# Varying a nanobody against a glutamine amidohydrolase

The target is protein N-terminal glutamine amidohydrolase from a Candidatus Melainabacteria bacterium.

Target sequence: MGTVVFFETPMNREAYNYAPFYCEENIWHLCQEADFRAYDRSVVLISNPRSTCALWHQRARRAENEPVLWDYHVIMLFKKQGWKVFDLDTLLPTPTPVVEYLRGTFGELAVPDEFRPLFRVIDADEFVKVFSSDRSHMKNPDGSWHVPPPPWPAIERNERSNLMDLIDMEKKNVGQVMDLFQLEVAFTTDF

Starting nanobody, numbered sequentially along the chain: QVQLQESGGGLVQPGGSLRLSCAASGRTFSTYAMGWFRQAPGKGREFVASIKYDGDYTDYTDSVKGRFTISRDNAKNTMYLQMNNLKPEDTATYYCARNAPKILTFTDDTVDHWGQGTQVTVSS

Backbone model:
Amino acid sequence: MGTVVFFETPMNREAYNYAPFYCEENIWHLCQEADFRAYDRSVVLISNPRSTCALWHQRARRAENEPVLWDYHVIMLFKKQGWKVFDLDTLLPTPTPVVEYLRGTFGELAVPDEFRPLFRVIDADEFVKVFSSDRSHMKNPDGSWHVPPPPWPAIERNERSNLMDLIDMEKKNVGQVMDLFQLEVAFTTDF
Amino acid sequence: QVQLQESGGGLVQPGGSLRLSCAASGRTFSTYAMGWFRQAPGKGREFVASIKYDGDYTDYTDSVKGRFTISRDNAKNTMYLQMNNLKPEDTATYYCARNAPKILTFTDDTVDHWGQGTQVTVSS
Repeated sequence: MGTVVFFETPMNREAYNYAPFYCEENIWHLCQEADFRAYDRSVVLISNPRSTCALWHQRARRAENEPVLWDYHVIMLFKKQGWKVFDLDTLLPTPTPVVEYLRGTFGELAVPDEFRPLFRVIDADEFVKVFSSDRSHMKNPDGSWHVPPPPWPAIERNERSNLMDLIDMEKKNVGQVMDLFQLEVAFTTDF
Repeated sequence: QVQLQESGGGLVQPGGSLRLSCAASGRTFSTYAMGWFRQAPGKGREFVASIKYDGDYTDYTDSVKGRFTISRDNAKNTMYLQMNNLKPEDTATYYCARNAPKILTFTDDTVDHWGQGTQVTVSS
């Protein structure tokens, strides 16, 4: 490094911790990055009662115009000249303005009810404080991993993992559960 | 270690039926989405059908809708593909597939374990 230069840091996903299929841990770390700590931030867990949420423009898609079905997904919203979305698995330019993200990811097309998302919205600092996972949902009974674990330690903040409770959109918990319309209103109303 | 073993392939006349089975070793079958792919000679492997870990969602490629039915029996660690009204273009090696966690959409990149394949030949 010949000259130390202050940059406007580009907010691209390759600069941040990422482990495939560990979206909740990726976002837990992302919320704490220096690039985002100065902004209002929310963590949004995406699921539905059937655990079949359809998301478009996802890297794991089968074909260009097909959705990916997730049983749950986790993203971060942050406020920098309006609300923007950081989705570590999207093919949309990231970060994406919230309206553009919601329309690109969940479409303007009607989808059957079993594929429609619900959203648990949690203040990012609260999420960082309360989230806990022992990764048991990613282990086979013989102790082997479904997929390679992240290179960082498990986020075990208490005696009990709460991930499955947070993704259950019918269960009362921290944050607030919203549908797509409520989410758009909540993050596009000027104040 | 997970092993997936297909059976039930064979030679059948157009319009006929076959039932494929995929037996999974290990105790984790019921927590995975499972699927079938096929590969015809000289072609890439293509998605055929999938089923969610609890069986309450199924998906099919368009060319098999109405003719093929995927099912699973979690007590037996076995997935099935009932193939009716078979056509010559269904001739392929059929592979059982187990998907990575969290994703219900199947691609070659999301499958974490493949079976060895079973041949289905539909010939006049």

All structures and binding effects here are model predictions, and experiments might show otherwise.

## CDR1 and its partner loops

The first variant combined R27→G and D56→S in the binder. R27 had packed against target P141, while D56 only grazed target R50. The predicted result was a loss of binding relative to the running best, the starting design. No reliable pose emerged, though glycine would forfeit the side-chain contact with P141 and might loosen CDR1.

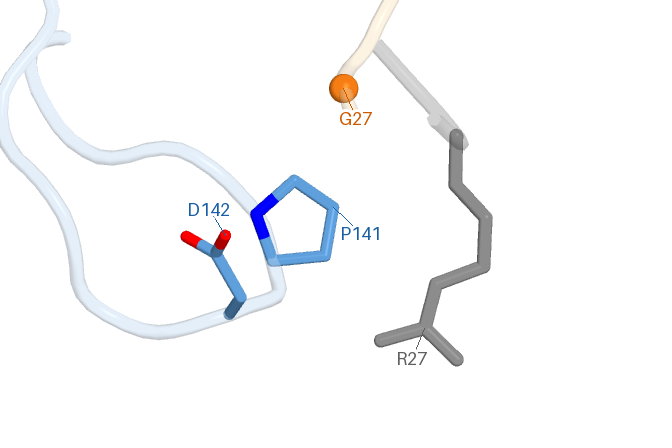
R27→G laid onto the earlier pose near target P141 and D142, with the old side chain gray, the new residue orange and target residues blue. Dashes in these pictures mark polar contacts in a single prediction; the text follows the consensus of the predictions, so the two can differ.

T28→R and Y57→F altered a threonine resting on target N140 and P141 and a tyrosine lying against target L69 and F115. This variant gave a predicted drop in affinity. It could not be placed with confidence, so either the bulky arginine or the missing hydroxyl could have been responsible.

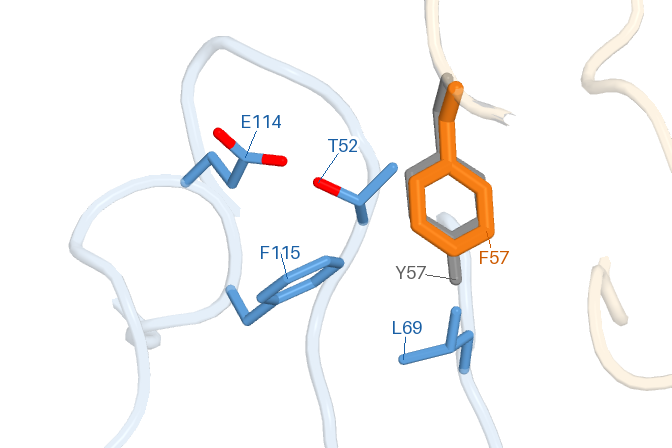
Y57→F with target T52, L69, E114 and F115.

Y57→R changed that tyrosine again, this time with T107→N at a CDR3 residue touching target R62. The pair was expected to lower affinity sharply. There was no dependable pose, but a charged side chain plausibly suited the hydrophobic L69 and F115 less well than a ring.

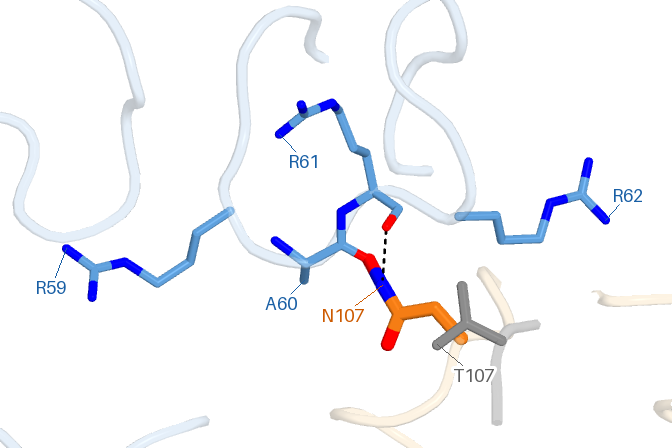
T107→N beside target R59, A60, R61 and R62.

T31→S and Y32→F came next. T31 had no steady contact, whereas Y32 hydrogen-bonded to target N140 and H146 and packed on the latter. Modelled binding showed a gain over the running best, and both mutations were kept. F32 held the packing without the hydrogen bonds, and S31 brushed H146. Elsewhere, binder Y53 gained a hydrogen bond to target D71, the D56 backbone gained one to target R50, and P101 reached target F21. The hydroxyl thus seemed dispensable, and a small resettling of the loops may have helped.

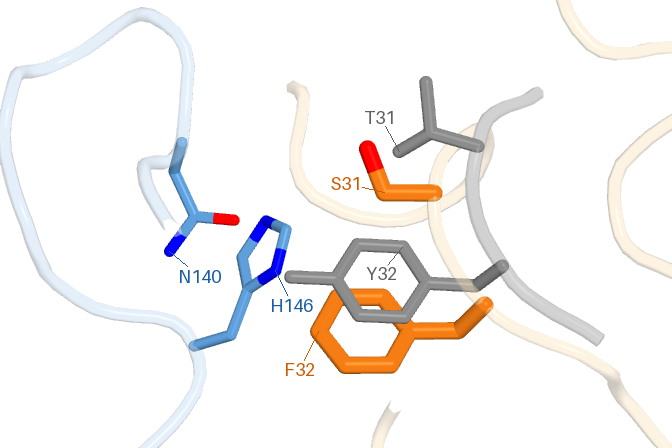
Y32→F and T31→S near target N140 and H146.

## CDR3 and the target strand around W70

Y57→R was then paired with T105→R. Y57 now touched target T52 as well as L69 and F115, while T105 lay against target V68 and L69 and hydrogen-bonded to the L69 backbone. The variant brought a large predicted loss of affinity and no trustworthy pose. Two long, charged side chains probably fitted poorly around the same leucine.

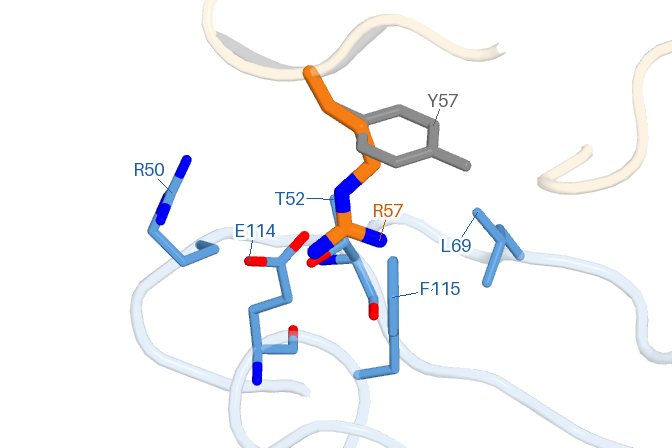
Y57→R laid onto the earlier pose, with target R50, T52, L69, E114 and F115.

T28→I and D59→S changed a residue packed on target N140 and one that, in this design, only just reached target R62. Together they were expected to weaken binding. I28 still met N140, but S59 had no stable contact, and binder P101 left target F21. Removing a negative charge near the arginine may have cost more than isoleucine could offer beside a polar residue.

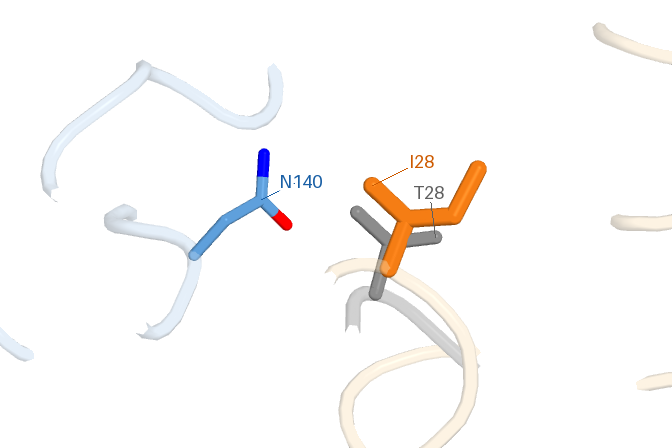
T28→I next to target N140.

Y57→F returned alongside P101→K. The tyrosine sat on target T52, L69 and F115, and the proline among target F21, M138 and V147. Computed binding fell far below the running best. No convincing pose was found, but lysine would have put a flexible, charged chain where a rigid ring had met hydrophobic neighbors.

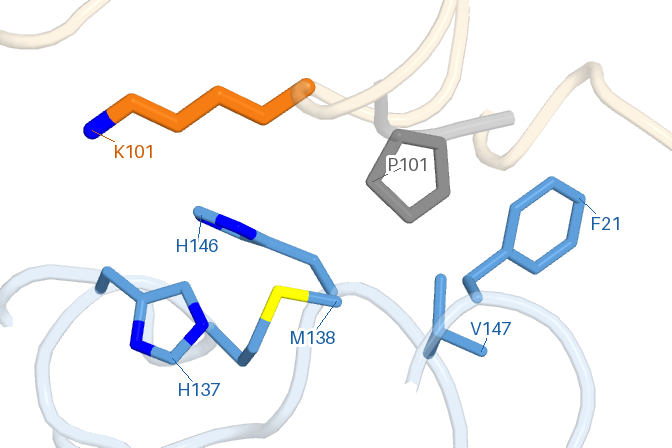
P101→K among target F21, H137, M138, H146 and V147.

P101→E and K102→V changed that proline and its neighbor. K102 had packed on target F21, W70, D71 and Y72, formed a salt bridge with E24, and hydrogen-bonded to Y72 and the F21 backbone. Its own backbone bonded to that of target D71. For this variant the prediction was a steep loss of affinity, again without a reliable pose. Valine could not supply those side-chain bonds, and glutamate was probably a poor match for the proline's nonpolar surroundings.

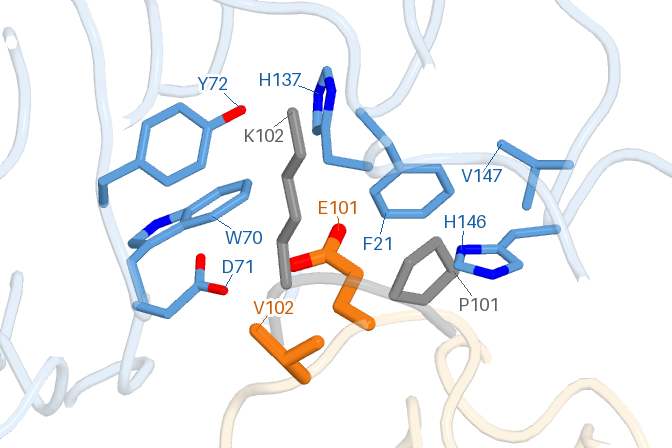
K102→V and P101→E laid onto the earlier pose, with target F21, W70, D71, Y72 and V147.

A100→K and K102→H involved the same lysine and an alanine touching target F21. These mutations were expected to raise affinity, and both entered the running best. K100 stayed on F21. H102 gave up the salt bridge with target E24 but retained the other contacts and added a hydrogen bond to target D71. Binder I103 also reached target A60, while T105 stopped packing on target L69. A ring that can hydrogen-bond may suit this aromatic, partly polar site, although K100 could share the credit.

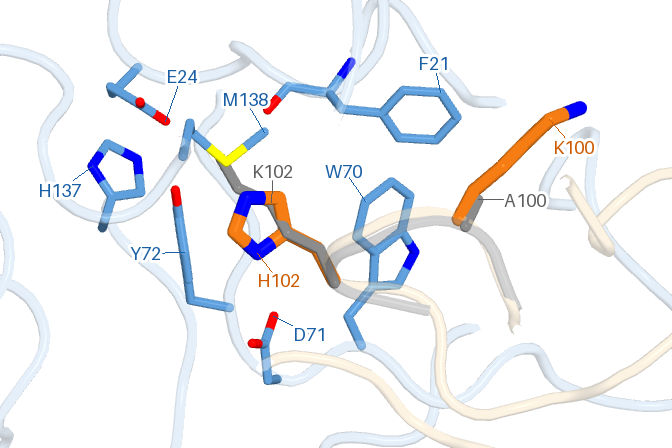
K102→H and A100→K with target F21, E24, W70, D71 and Y72.

## Contacts at target H146 and R62

F32→L and F106→L replaced two binder phenylalanines, the first packed on target H146 and the second barely reaching target R62. Predicted binding improved on the running best, so both leucines were carried forward. L32 maintained the H146 contact, the L106 backbone hydrogen-bonded to R62, and binder T105 now packed on that arginine too. The smaller residue at 106 may have let CDR3 settle closer, though its effect was not separated from that of L32.

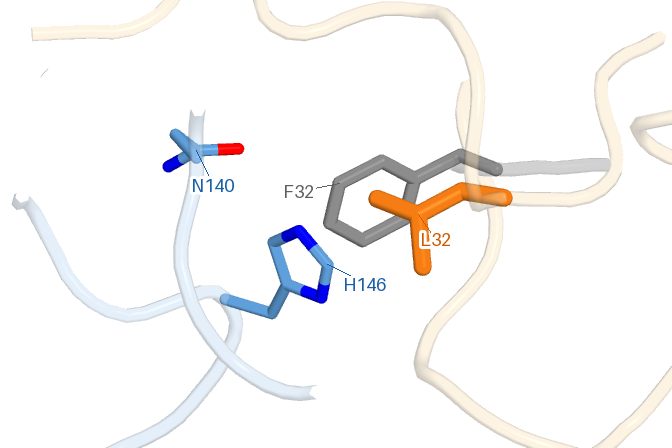
F32→L near target N140 and H146.

G26→L and L32→Y altered a glycine that skimmed target P141 and D142 and the new leucine on target H146. The variant showed a predicted decline in affinity. L26 found no lasting contact, and Y32 packed on H146 without recovering its original hydrogen bonds. This fitted a preference for a nonpolar residue at 32, but losing glycine's backbone freedom could also have explained it.

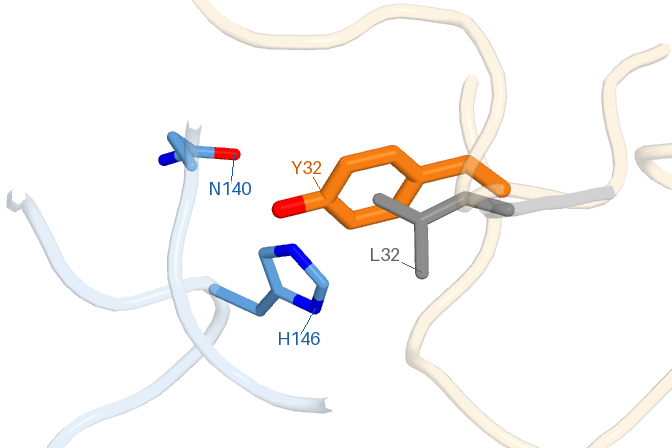
L32→Y near target N140 and H146.

## CDR2 between target R50, D71 and F115

Y53→W and D56→Y targeted two polar contacts. Y53 packed on and hydrogen-bonded to target D71, while D56 held target R50 through a salt bridge and a backbone hydrogen bond. The mutations were expected to reduce affinity. W53 kept only the packing, and Y56 scarcely met R50. Binder R27 gained a hydrogen bond to target S144, but L104 lost target W70. The larger rings apparently could not make up for the lost polar pairings.

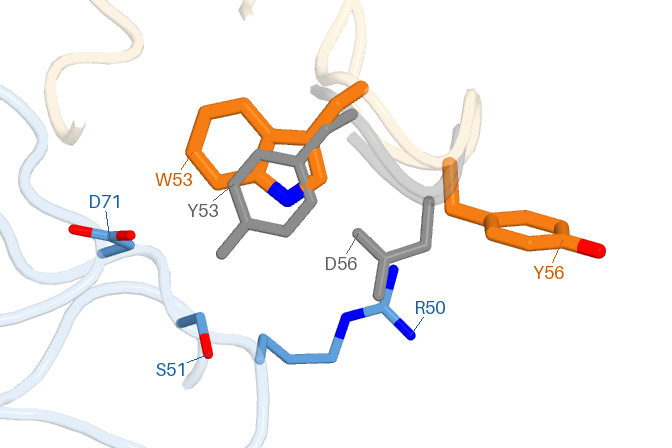
Y53→W and D56→Y with target R50, S51 and D71.

Y53→K and Y57→R replaced the tyrosine on target D71 and the one spanning target T52, L69 and F115. The modelled outcome was a large loss relative to the running best. K53 made no steady contact despite the nearby aspartate. R57 formed a salt bridge with target E114 and kept F115, but left T52 and L69. Binder K52 lost its packing on target S51, and D56 its backbone bond to target R50. New hydrogen bonds from binder Q1 and R98 to target D142 and N140 apparently did not offset the looser CDR2.

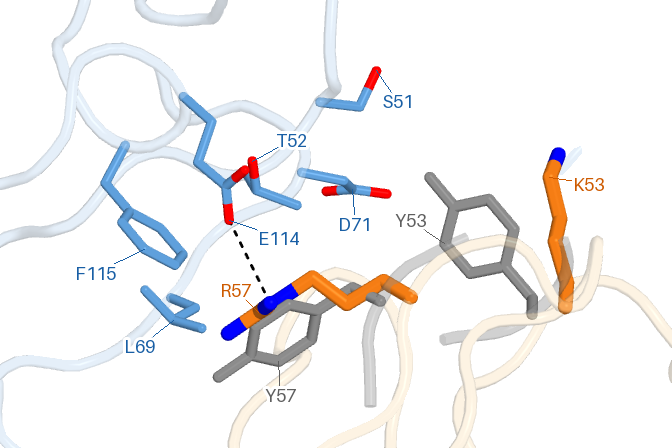
Y57→R and Y53→K with target T52, L69, D71, E114 and F115.

Y53→R changed the partner of target D71 again, together with D59→S at an aspartate now salt-bridged to target R62. This variant gave a major predicted drop in affinity. R53 failed to engage the target, S59 only brushed R62, and binder L104 slipped off target W70. As with lysine, an opposite charge did not secure D71, suggesting that tyrosine's shape and hydroxyl placement mattered more.

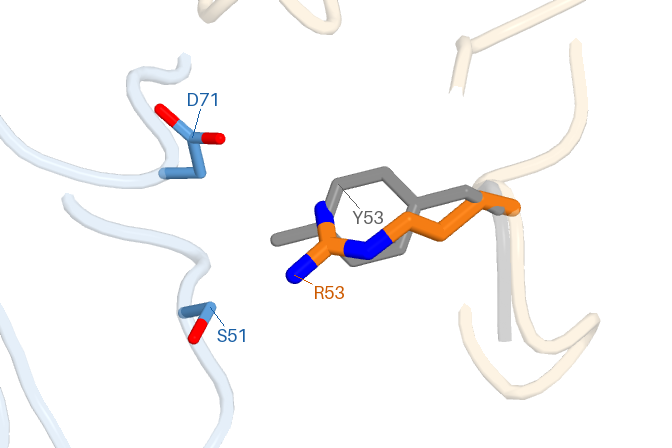
Y53→R near target S51 and D71.

## The site around target F21 and Y72

K100→S and H102→K changed the lysine on target F21 and the histidine that packed among target F21, W70, D71, Y72 and M138 and hydrogen-bonded to D71 and Y72. The pair was expected to lower affinity. S100 still touched F21, and K102 restored the salt bridge with target E24. However, position 102 kept only its backbone bond to D71, binder Y53 lost D71 altogether, and P101 lost target V147. The contacts around D71 may have been worth more than the salt bridge.

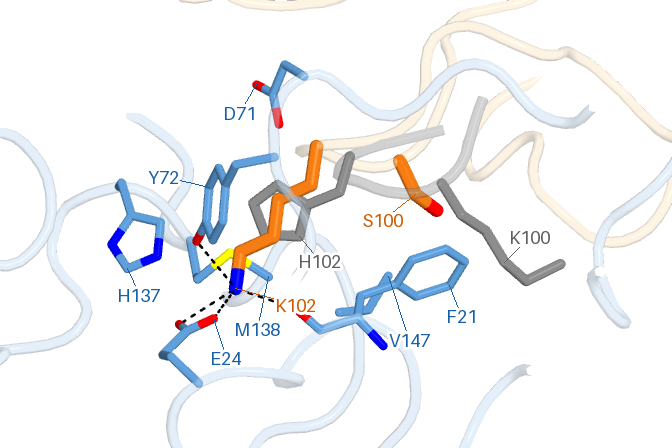
H102→K and K100→S with target F21, E24, D71, Y72 and M138.

H102→K was also combined with L104→F. The leucine had nestled against target T52, L69 and W70, with a backbone-to-backbone hydrogen bond to L69. Predicted binding was far weaker than for the running best. With no credible pose the cause stayed uncertain, but phenylalanine may have crowded the strand and compounded the loss of histidine.

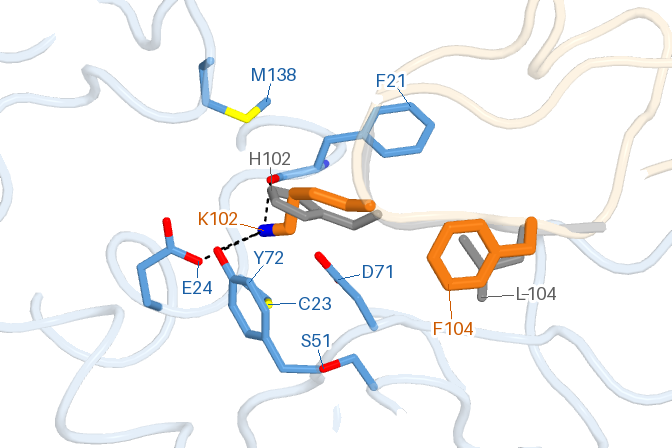
H102→K and L104→F with target F21, E24, S51, D71 and Y72.

## What this target wants from a binder

The best design overall carried T31→S, Y32→L, A100→K, K102→H and F106→L. It was predicted to bind far better than the start, with moderate confidence in the modelled interface.

Final sequence: QVQLQESGGGLVQPGGSLRLSCAASGRTFSSLAMGWFRQAPGKGREFVASIKYDGDYTDYTDSVKGRFTISRDNAKNTMYLQMNNLKPEDTATYYCARNKPHILTLTDDTVDHWGQGTQVTVSS

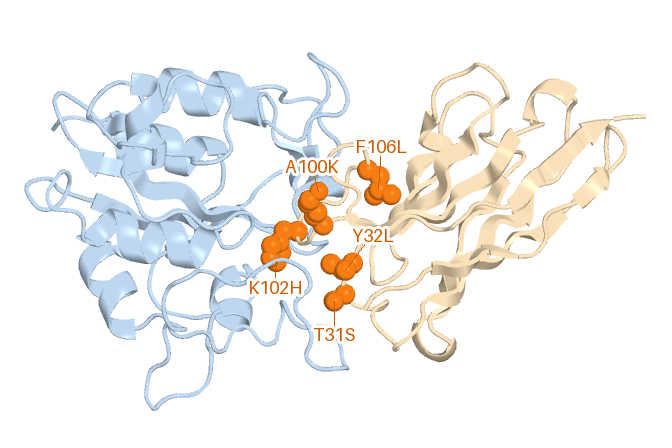
The final complex, with the target pale blue, the binder pale orange and the side chains that differ from the start as orange spheres.

Because mutations came in pairs, the preferences at single positions are inferences. The predictions favor a CDR3 that follows the target strand, with binder residues 102, 104 and 105 hydrogen-bonded to the backbone of target D71 and L69. They favor proline at 101 against target M138 and V147, histidine at 102 beside target D71 and Y72, and aliphatic I103 and L104 on target W70. K100 rests on target F21, while T105, L106 and T107 meet target R62.

In CDR2, the predictions favor tyrosines at 53 and 57, facing target D71 and the L69 and F115 patch respectively, and aspartates at 56 and 59 opposite target R50 and R62. In CDR1, they favor a nonpolar residue such as leucine at 32 against target H146.

They argue against charged replacements at 53, 57, 101 and 105, extra bulk at 104, and removal of the CDR2 aspartates. On this surface, a new salt bridge is not expected to help if it displaces existing packing and hydrogen bonds.